Researcher: The target is the large polyvalent protein-associated domain-containing protein from Prevotellaceae.

Target sequence: MKQNNNHRTEEDYYIESKRLRAEVMQIADTLKNCPMRFTVTNGIRMDVEVTKSDLKTIASKNTQDNRFNAFKNKLAQDIKGFIEKAKYEGWREVIPGKHPETAFFAYFSRELGEKAYLCIRKISNTGLFKPYAIIDQKTFDAEIQNLRK

Starting minibinder sequence: GKDKDKDGGKDKEKERRLREKLDALREQFFDRMAKASDDDQEKVINEEFNKKYAETMAKLAAVLAAN

Modeller: Every structure and outcome here reflects a computed view of the interface, not a laboratory measurement.

Researcher: What happens when the binder takes Asp23 to Ser, in its first helix?

Modeller: Predicted affinity increases greatly. Asp23 sits near the target's Glu93, putting negative charges side by side, whereas serine hydrogen-bonds to that glutamate. Trading repulsion for attraction probably explains the gain. This mutant becomes the parent sequence, on which further mutations are built and judged.

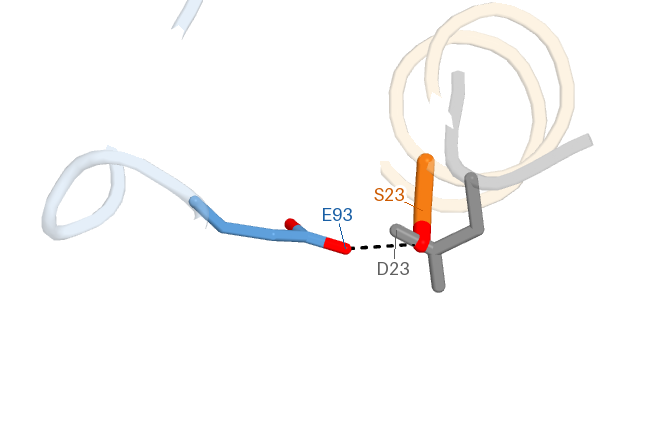
Asp23 to Ser beside target Glu93, with the old side chain gray, the new one orange and target residues blue. These views use one predicted model apiece and draw its polar contacts as dashes; a bond that most other predictions lack is treated as absent in the text.

Researcher: What about Glu27 to Asp, a turn further along?

Modeller: It is strongly disfavored by the calculation. Either acid rests against target Trp91 and forms a salt bridge with target Arg148. Binder Arg26 stops packing against target Glu93, but that hardly explains so large a drop. Glu27 stays.

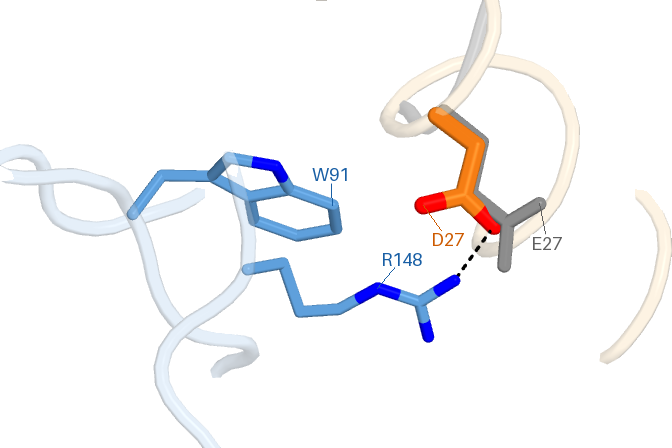
Glu27 to Asp, with target Trp91 and Arg148.

Researcher: And Asn50 to Gly, in the binder's second helix?

Modeller: Predicted affinity decreases sharply. Asn50 hydrogen-bonds to target Lys122, and the mutant cannot be placed reliably on the target. Glycine has no side chain to make that bond and may also loosen the helix, so asparagine is kept.

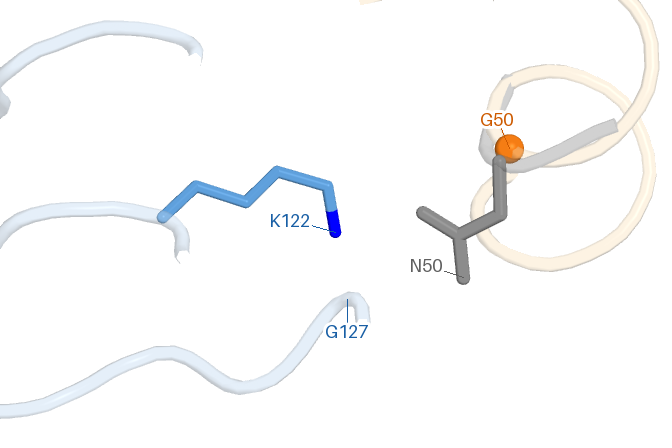
Asn50 to Gly, overlaid on the parent's pose, with target Lys122 and Gly127.

Researcher: How does Phe30 to Val fare in the first helix?

Modeller: It is computed to be highly unfavorable and is dropped. The ring covers a hydrophobic target patch made of Ile44, Tyr88, Trp91, Phe104 and Ala106. With valine, the binding arrangement becomes uncertain, suggesting that this particular parent sequence depends on the ring's reach.

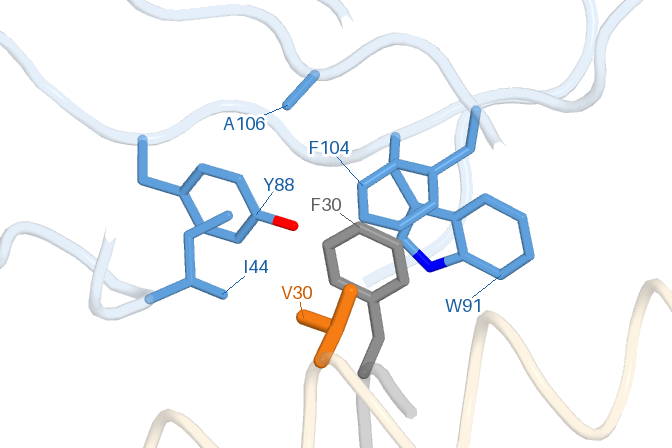
Phe30 to Val among target Ile44, Tyr88, Trp91, Phe104 and Ala106.

Researcher: What does Tyr53 to His do in the second helix?

Modeller: Predicted affinity decreases a great deal. Both rings lie against target Ala103, so the contacts leave this unexplained. Histidine is smaller and more polar, and may cover that surface less well. Tyrosine remains.

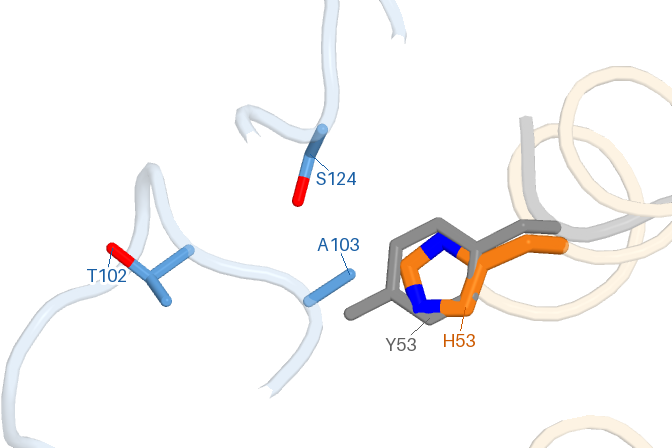
Tyr53 to His near target Thr102, Ala103 and Ser124.

Researcher: Suppose Arg26 to Ile comes together with Phe30 to Val.

Modeller: The pair is favored by the calculation and joins Ser23 in the parent sequence. Ile26 keeps arginine's packing against target Trp91 and Phe104, but gives up its contact and salt bridge with target Glu93 and its hydrogen bond to the backbone of target Ala103. Val30 touches target Ile44, Trp91 and Phe104, falling short of Tyr88 and Ala106.

Elsewhere, binder Met33 gains a backbone-to-backbone hydrogen bond with target Arg45, and binder Phe29 and Asn46 now meet target Lys122 and Gly127, respectively. Binder Glu27 and Phe49 lose their packing on target Trp91 and Phe104, and binder Glu42 its bond to the backbone of target Asp47. Since Val30 is disfavored alongside Arg26, these positions appear coupled, perhaps because two compact side chains let the helices settle differently.

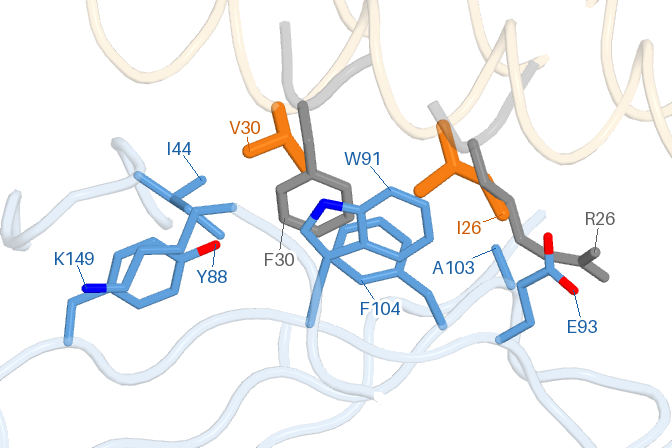
Arg26 to Ile and Phe30 to Val, with target residues including Ile44, Trp91, Glu93 and Phe104.

Researcher: From that parent, what about Tyr53 to Ser?

Modeller: It is computed to be very unfavorable. Tyrosine now lies against target Ala103 and Ser124, while serine only grazes Ser124. Binder Asn50 also loses its hold on target Asn125 and Thr126. New packing by binder Phe49 and Met57 apparently cannot replace the ring, which stays.

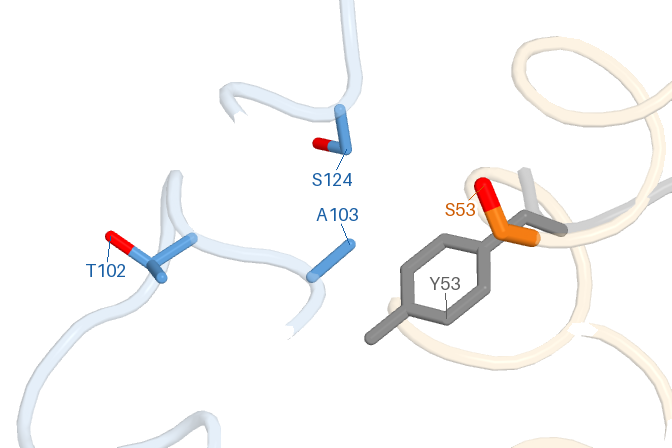
Tyr53 to Ser beside target Thr102, Ala103 and Ser124.

Researcher: And Asn46 to Leu, on the same helix?

Modeller: Predicted affinity decreases steeply, so Asn46 is retained. Leucine still contacts target Gly127, but binder Met33 loses its backbone bond to target Arg45, and binder Tyr53 leaves target Ser124. The bulkier, nonpolar side chain may shift how the binder sits.

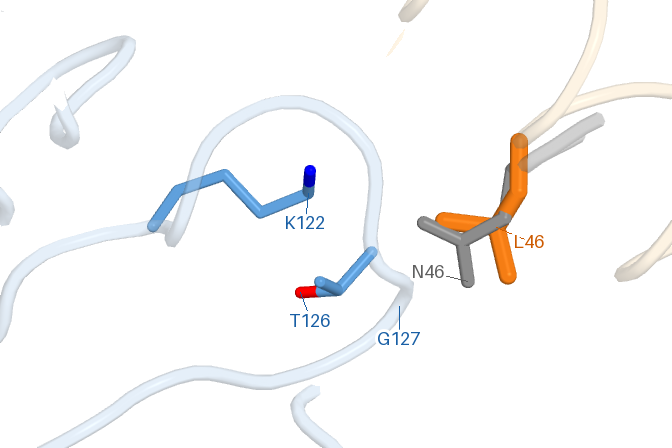
Asn46 to Leu, with target Lys122, Thr126 and Gly127.

Researcher: What comes of Glu27 to Phe with Met33 to Glu, both in the first helix?

Modeller: This mutant is heavily disfavored by the calculation and is set aside. In the parent sequence, Glu27 only brushes target Trp91, while Met33 nestles against target Ile44 and Arg45. The mutant has no dependable docked structure. A charge beside hydrophobic Ile44 could be costly, but the two mutations cannot be separated.

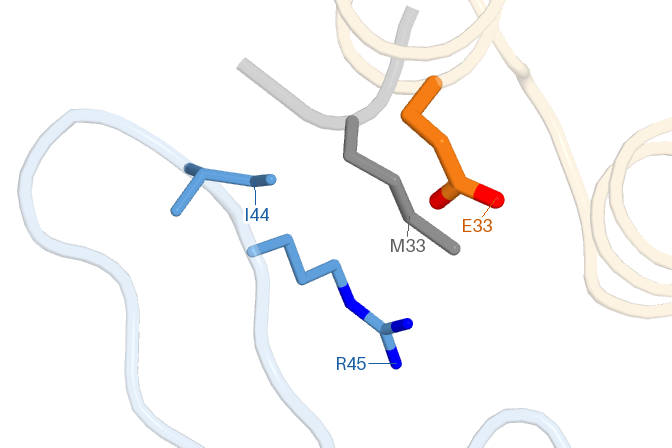
Met33 to Glu beside target Ile44 and Arg45.

Researcher: What about Glu20 to Ala, earlier in that helix?

Modeller: Predicted affinity is essentially unchanged. Neither residue makes a lasting contact with the target, which fits a neutral result. The parent sequence keeps Glu20.

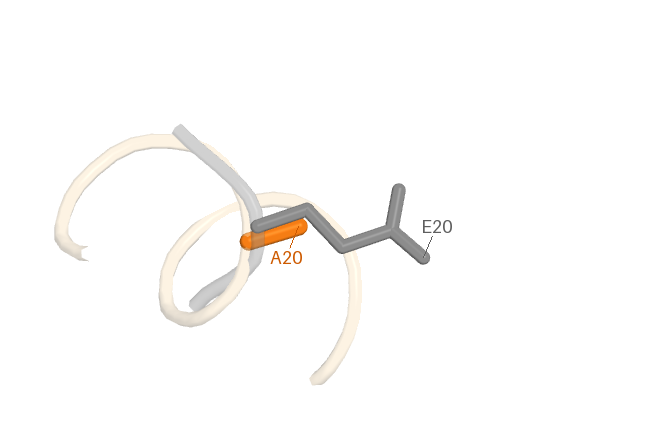
Glu20 to Ala, with no target residue near enough to draw.

Researcher: And Val30 to Thr?

Modeller: It is computed to be about neutral, and valine stays. Threonine keeps the contacts with target Trp91 and Phe104 but loses Ile44. Its similar branched shape probably makes it an adequate substitute despite the hydroxyl.

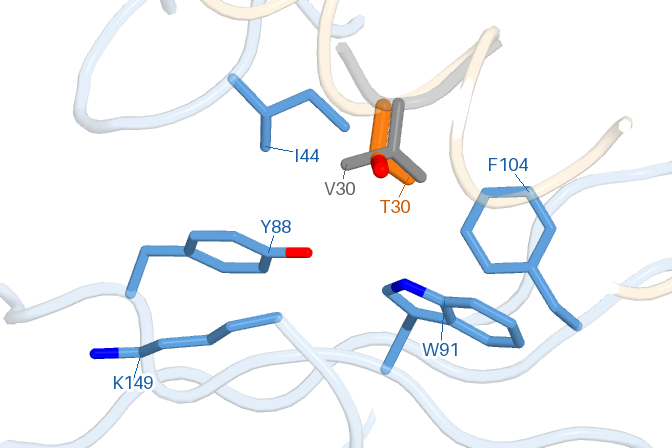
Val30 to Thr, with target residues including Ile44, Trp91 and Phe104.

Researcher: How about Ser37 to Asp, in the binder's loop, together with Tyr53 to Val?

Modeller: Predicted affinity decreases greatly, and neither is kept. Position 37 loses a faint contact with target Arg45, and Val53 reaches target Ala103 but not Ser124. Binder Val30 trades target Trp91 for Tyr88, while binder Phe49 and Asn50 pick up contacts. Losing tyrosine is a plausible cause given the earlier mutants, though Asp37 may contribute.

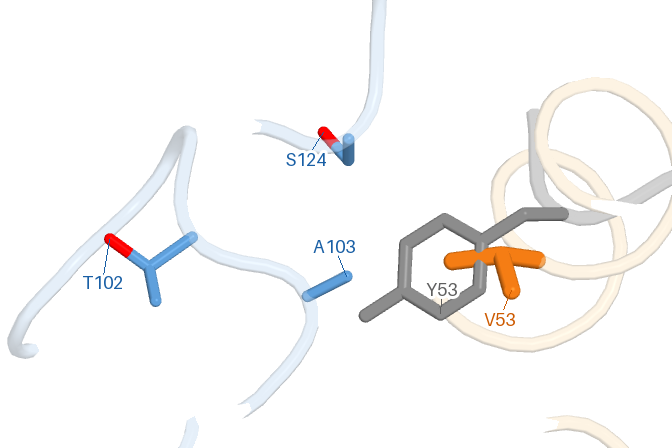
Tyr53 to Val near target Thr102, Ala103 and Ser124.

Researcher: What does Ile26 to Leu do?

Modeller: It is strongly disfavored by the calculation. Isoleucine sits against target Trp91 and Phe104, whereas leucine leaves the binder's placement uncertain. The two are isomers, so this aromatic surface seems sensitive to where the side chain branches. Ile26 remains.

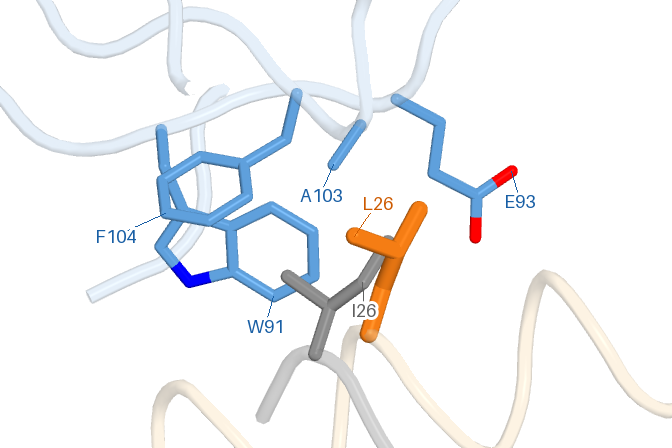
Ile26 to Leu, with target Trp91, Glu93, Ala103 and Phe104.

Researcher: And Met33 to Tyr?

Modeller: It is computed to be highly unfavorable. Tyrosine still touches target Arg45 and adds a hydrogen bond to target Asp47, but loses the packing on Ile44 and the backbone bond to Arg45. Binder Phe29 and Val30 also part from target Phe129 and Trp91, respectively. The rigid ring probably fits less well than flexible methionine, which is kept.

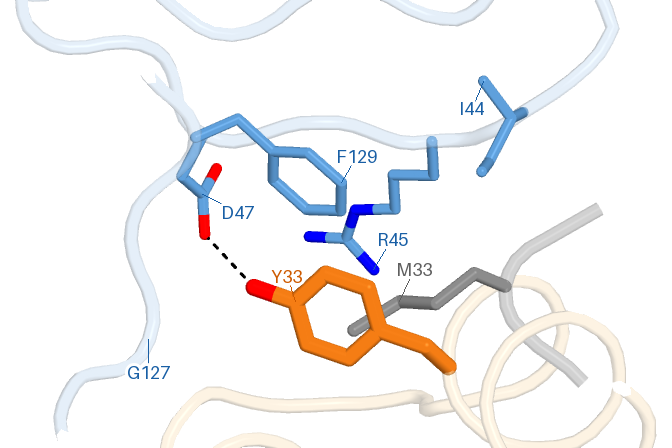
Met33 to Tyr, with target residues including Ile44, Arg45, Asp47 and Phe129.

Researcher: What happens with Ser23 to His?

Modeller: Predicted affinity stays about level. Histidine preserves the hydrogen bond to target Glu93, packs against target Trp91, Glu93 and Lys149, and bonds to the Lys149 backbone. These additions bring no clear benefit, suggesting that a non-repelling partner for Glu93 is enough. Serine stays.

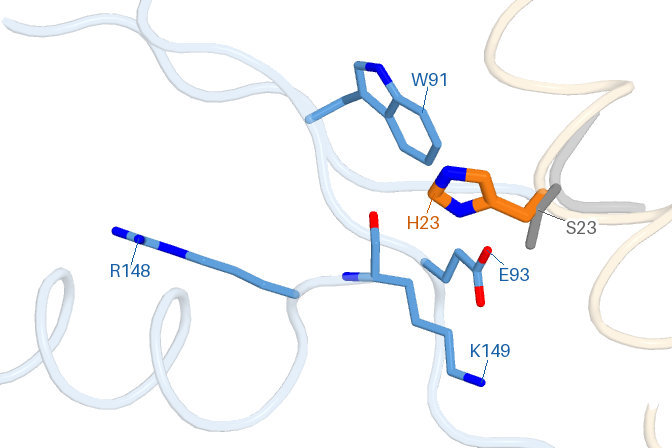
Ser23 to His among target Trp91, Glu93, Arg148 and Lys149.

Researcher: What about Ala61 to Lys, toward the end of the second helix?

Modeller: Predicted affinity increases, and Lys61 enters the parent sequence. Neither residue touches the target consistently, so the contacts do not explain the gain.

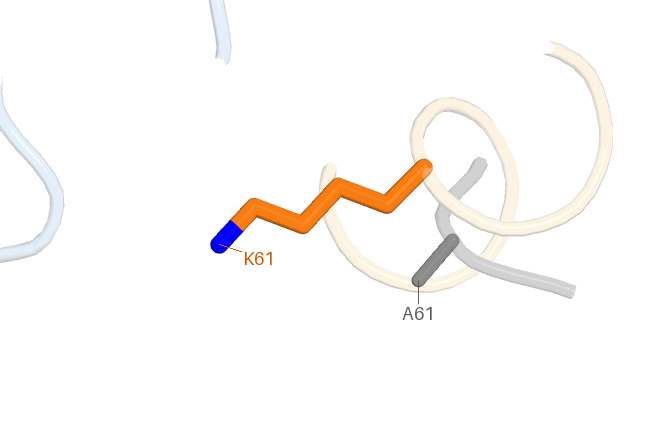
Ala61 to Lys, with no target residue close enough to show.

Researcher: And Phe29 to Leu in the first helix, with Leu64 to Phe in the second?

Modeller: The pair is computed to be very unfavorable and is discarded. Leu29 retains target Phe104 and Lys122 but loses Phe129, although binder Glu42 regains its bond to the backbone of target Asp47. Position 64 has no stable target contact either way. Lost aromatic packing is a likely cause, but an indirect effect of Phe64 cannot be excluded.

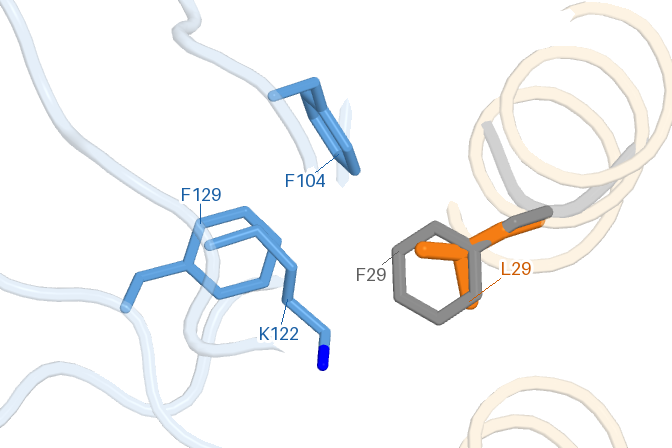
Phe29 to Leu beside target Phe104, Lys122 and Phe129.

Researcher: How does Ile26 to Arg fare alongside Tyr53 to Asn?

Modeller: Predicted affinity decreases sharply, so the parent sequence stands. There, Ile26 meets target Trp91 and Phe104, and Tyr53 meets target Ala103 and Ser124. The mutant yields no trustworthy arrangement. It both restores the disfavored combination of binder Arg26 with Val30 and removes the tyrosine, so either mutation could be responsible.

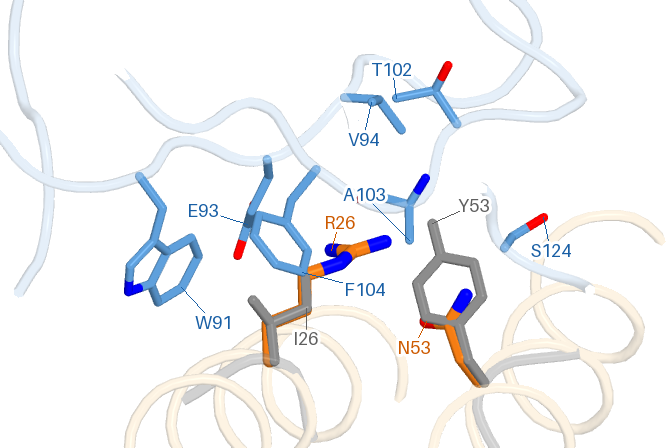
Ile26 to Arg and Tyr53 to Asn, overlaid on the parent's pose, with target residues including Trp91, Glu93, Ala103, Phe104 and Ser124.

Researcher: What about Phe29 to Ile with Glu42 to Ile, one on each helix?

Modeller: They are heavily disfavored by the calculation, and neither is adopted. Phe29 contacts target Phe104, Lys122 and Phe129, while Glu42 forms a salt bridge with target Arg45 but lies near negatively charged target Asp47. The mutant's position is unresolved. Losing the ring and the bridge may outweigh any relief from repulsion, though their shares are unknown.

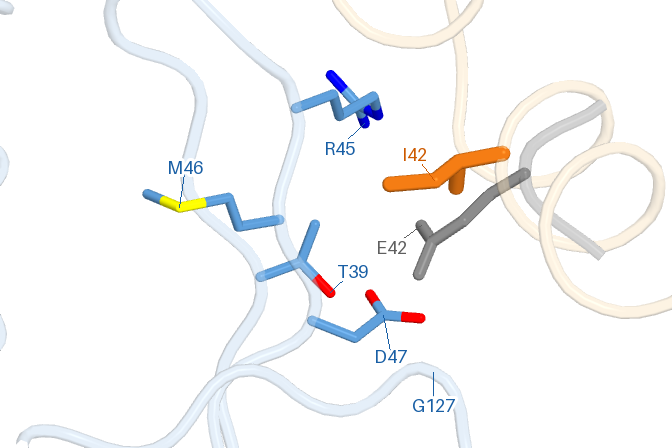
Glu42 to Ile, with target residues including Arg45, Met46 and Asp47.

Researcher: Which design comes out best overall?

Modeller: The one carrying Asp23 to Ser, Arg26 to Ile, Phe30 to Val and Ala61 to Lys. Its predicted affinity is far above that of the start, and its interface is modelled with confidence.

Final sequence: GKDKDKDGGKDKEKERRLREKLSALIEQFVDRMAKASDDDQEKVINEEFNKKYAETMAKLKAVLAAN

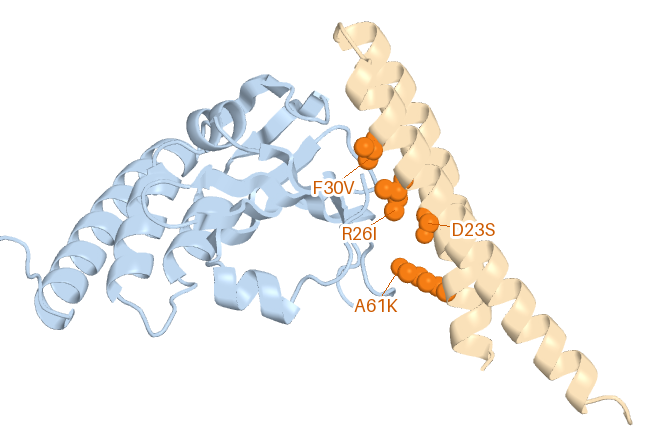
The final complex, with the target pale blue, the binder pale orange and side chains that differ from the start as orange spheres.

Researcher: So what does this target want from a binder?

Modeller: The predictions favor a closely fitted hydrophobic face on the first helix, covering target Ile44, Trp91, Phe104 and Phe129. On the binder, that means Ile26 paired with a small branched residue at 30, valine or threonine, plus aromatic Phe29 and flexible Met33. Position 23 suits a hydrogen-bond partner for target Glu93, such as serine or histidine.

On the second helix, they favor Tyr53 against target Ala103 and Ser124, and polar Asn46 and Asn50, both hydrogen-bonded to target Lys122 in the final model. Binder Asp39 and Glu42 form salt bridges with target Arg45, though neither is tested alone, and Lys61 is favored without an evident contact.

They disfavor aspartate at binder position 23 or 27, leucine at 26 or 46, tyrosine at 33, glycine at 50 and the smaller residues tried at 53. They also disfavor Val30 beside Arg26 while favoring it beside Ile26, so those two positions are best chosen together.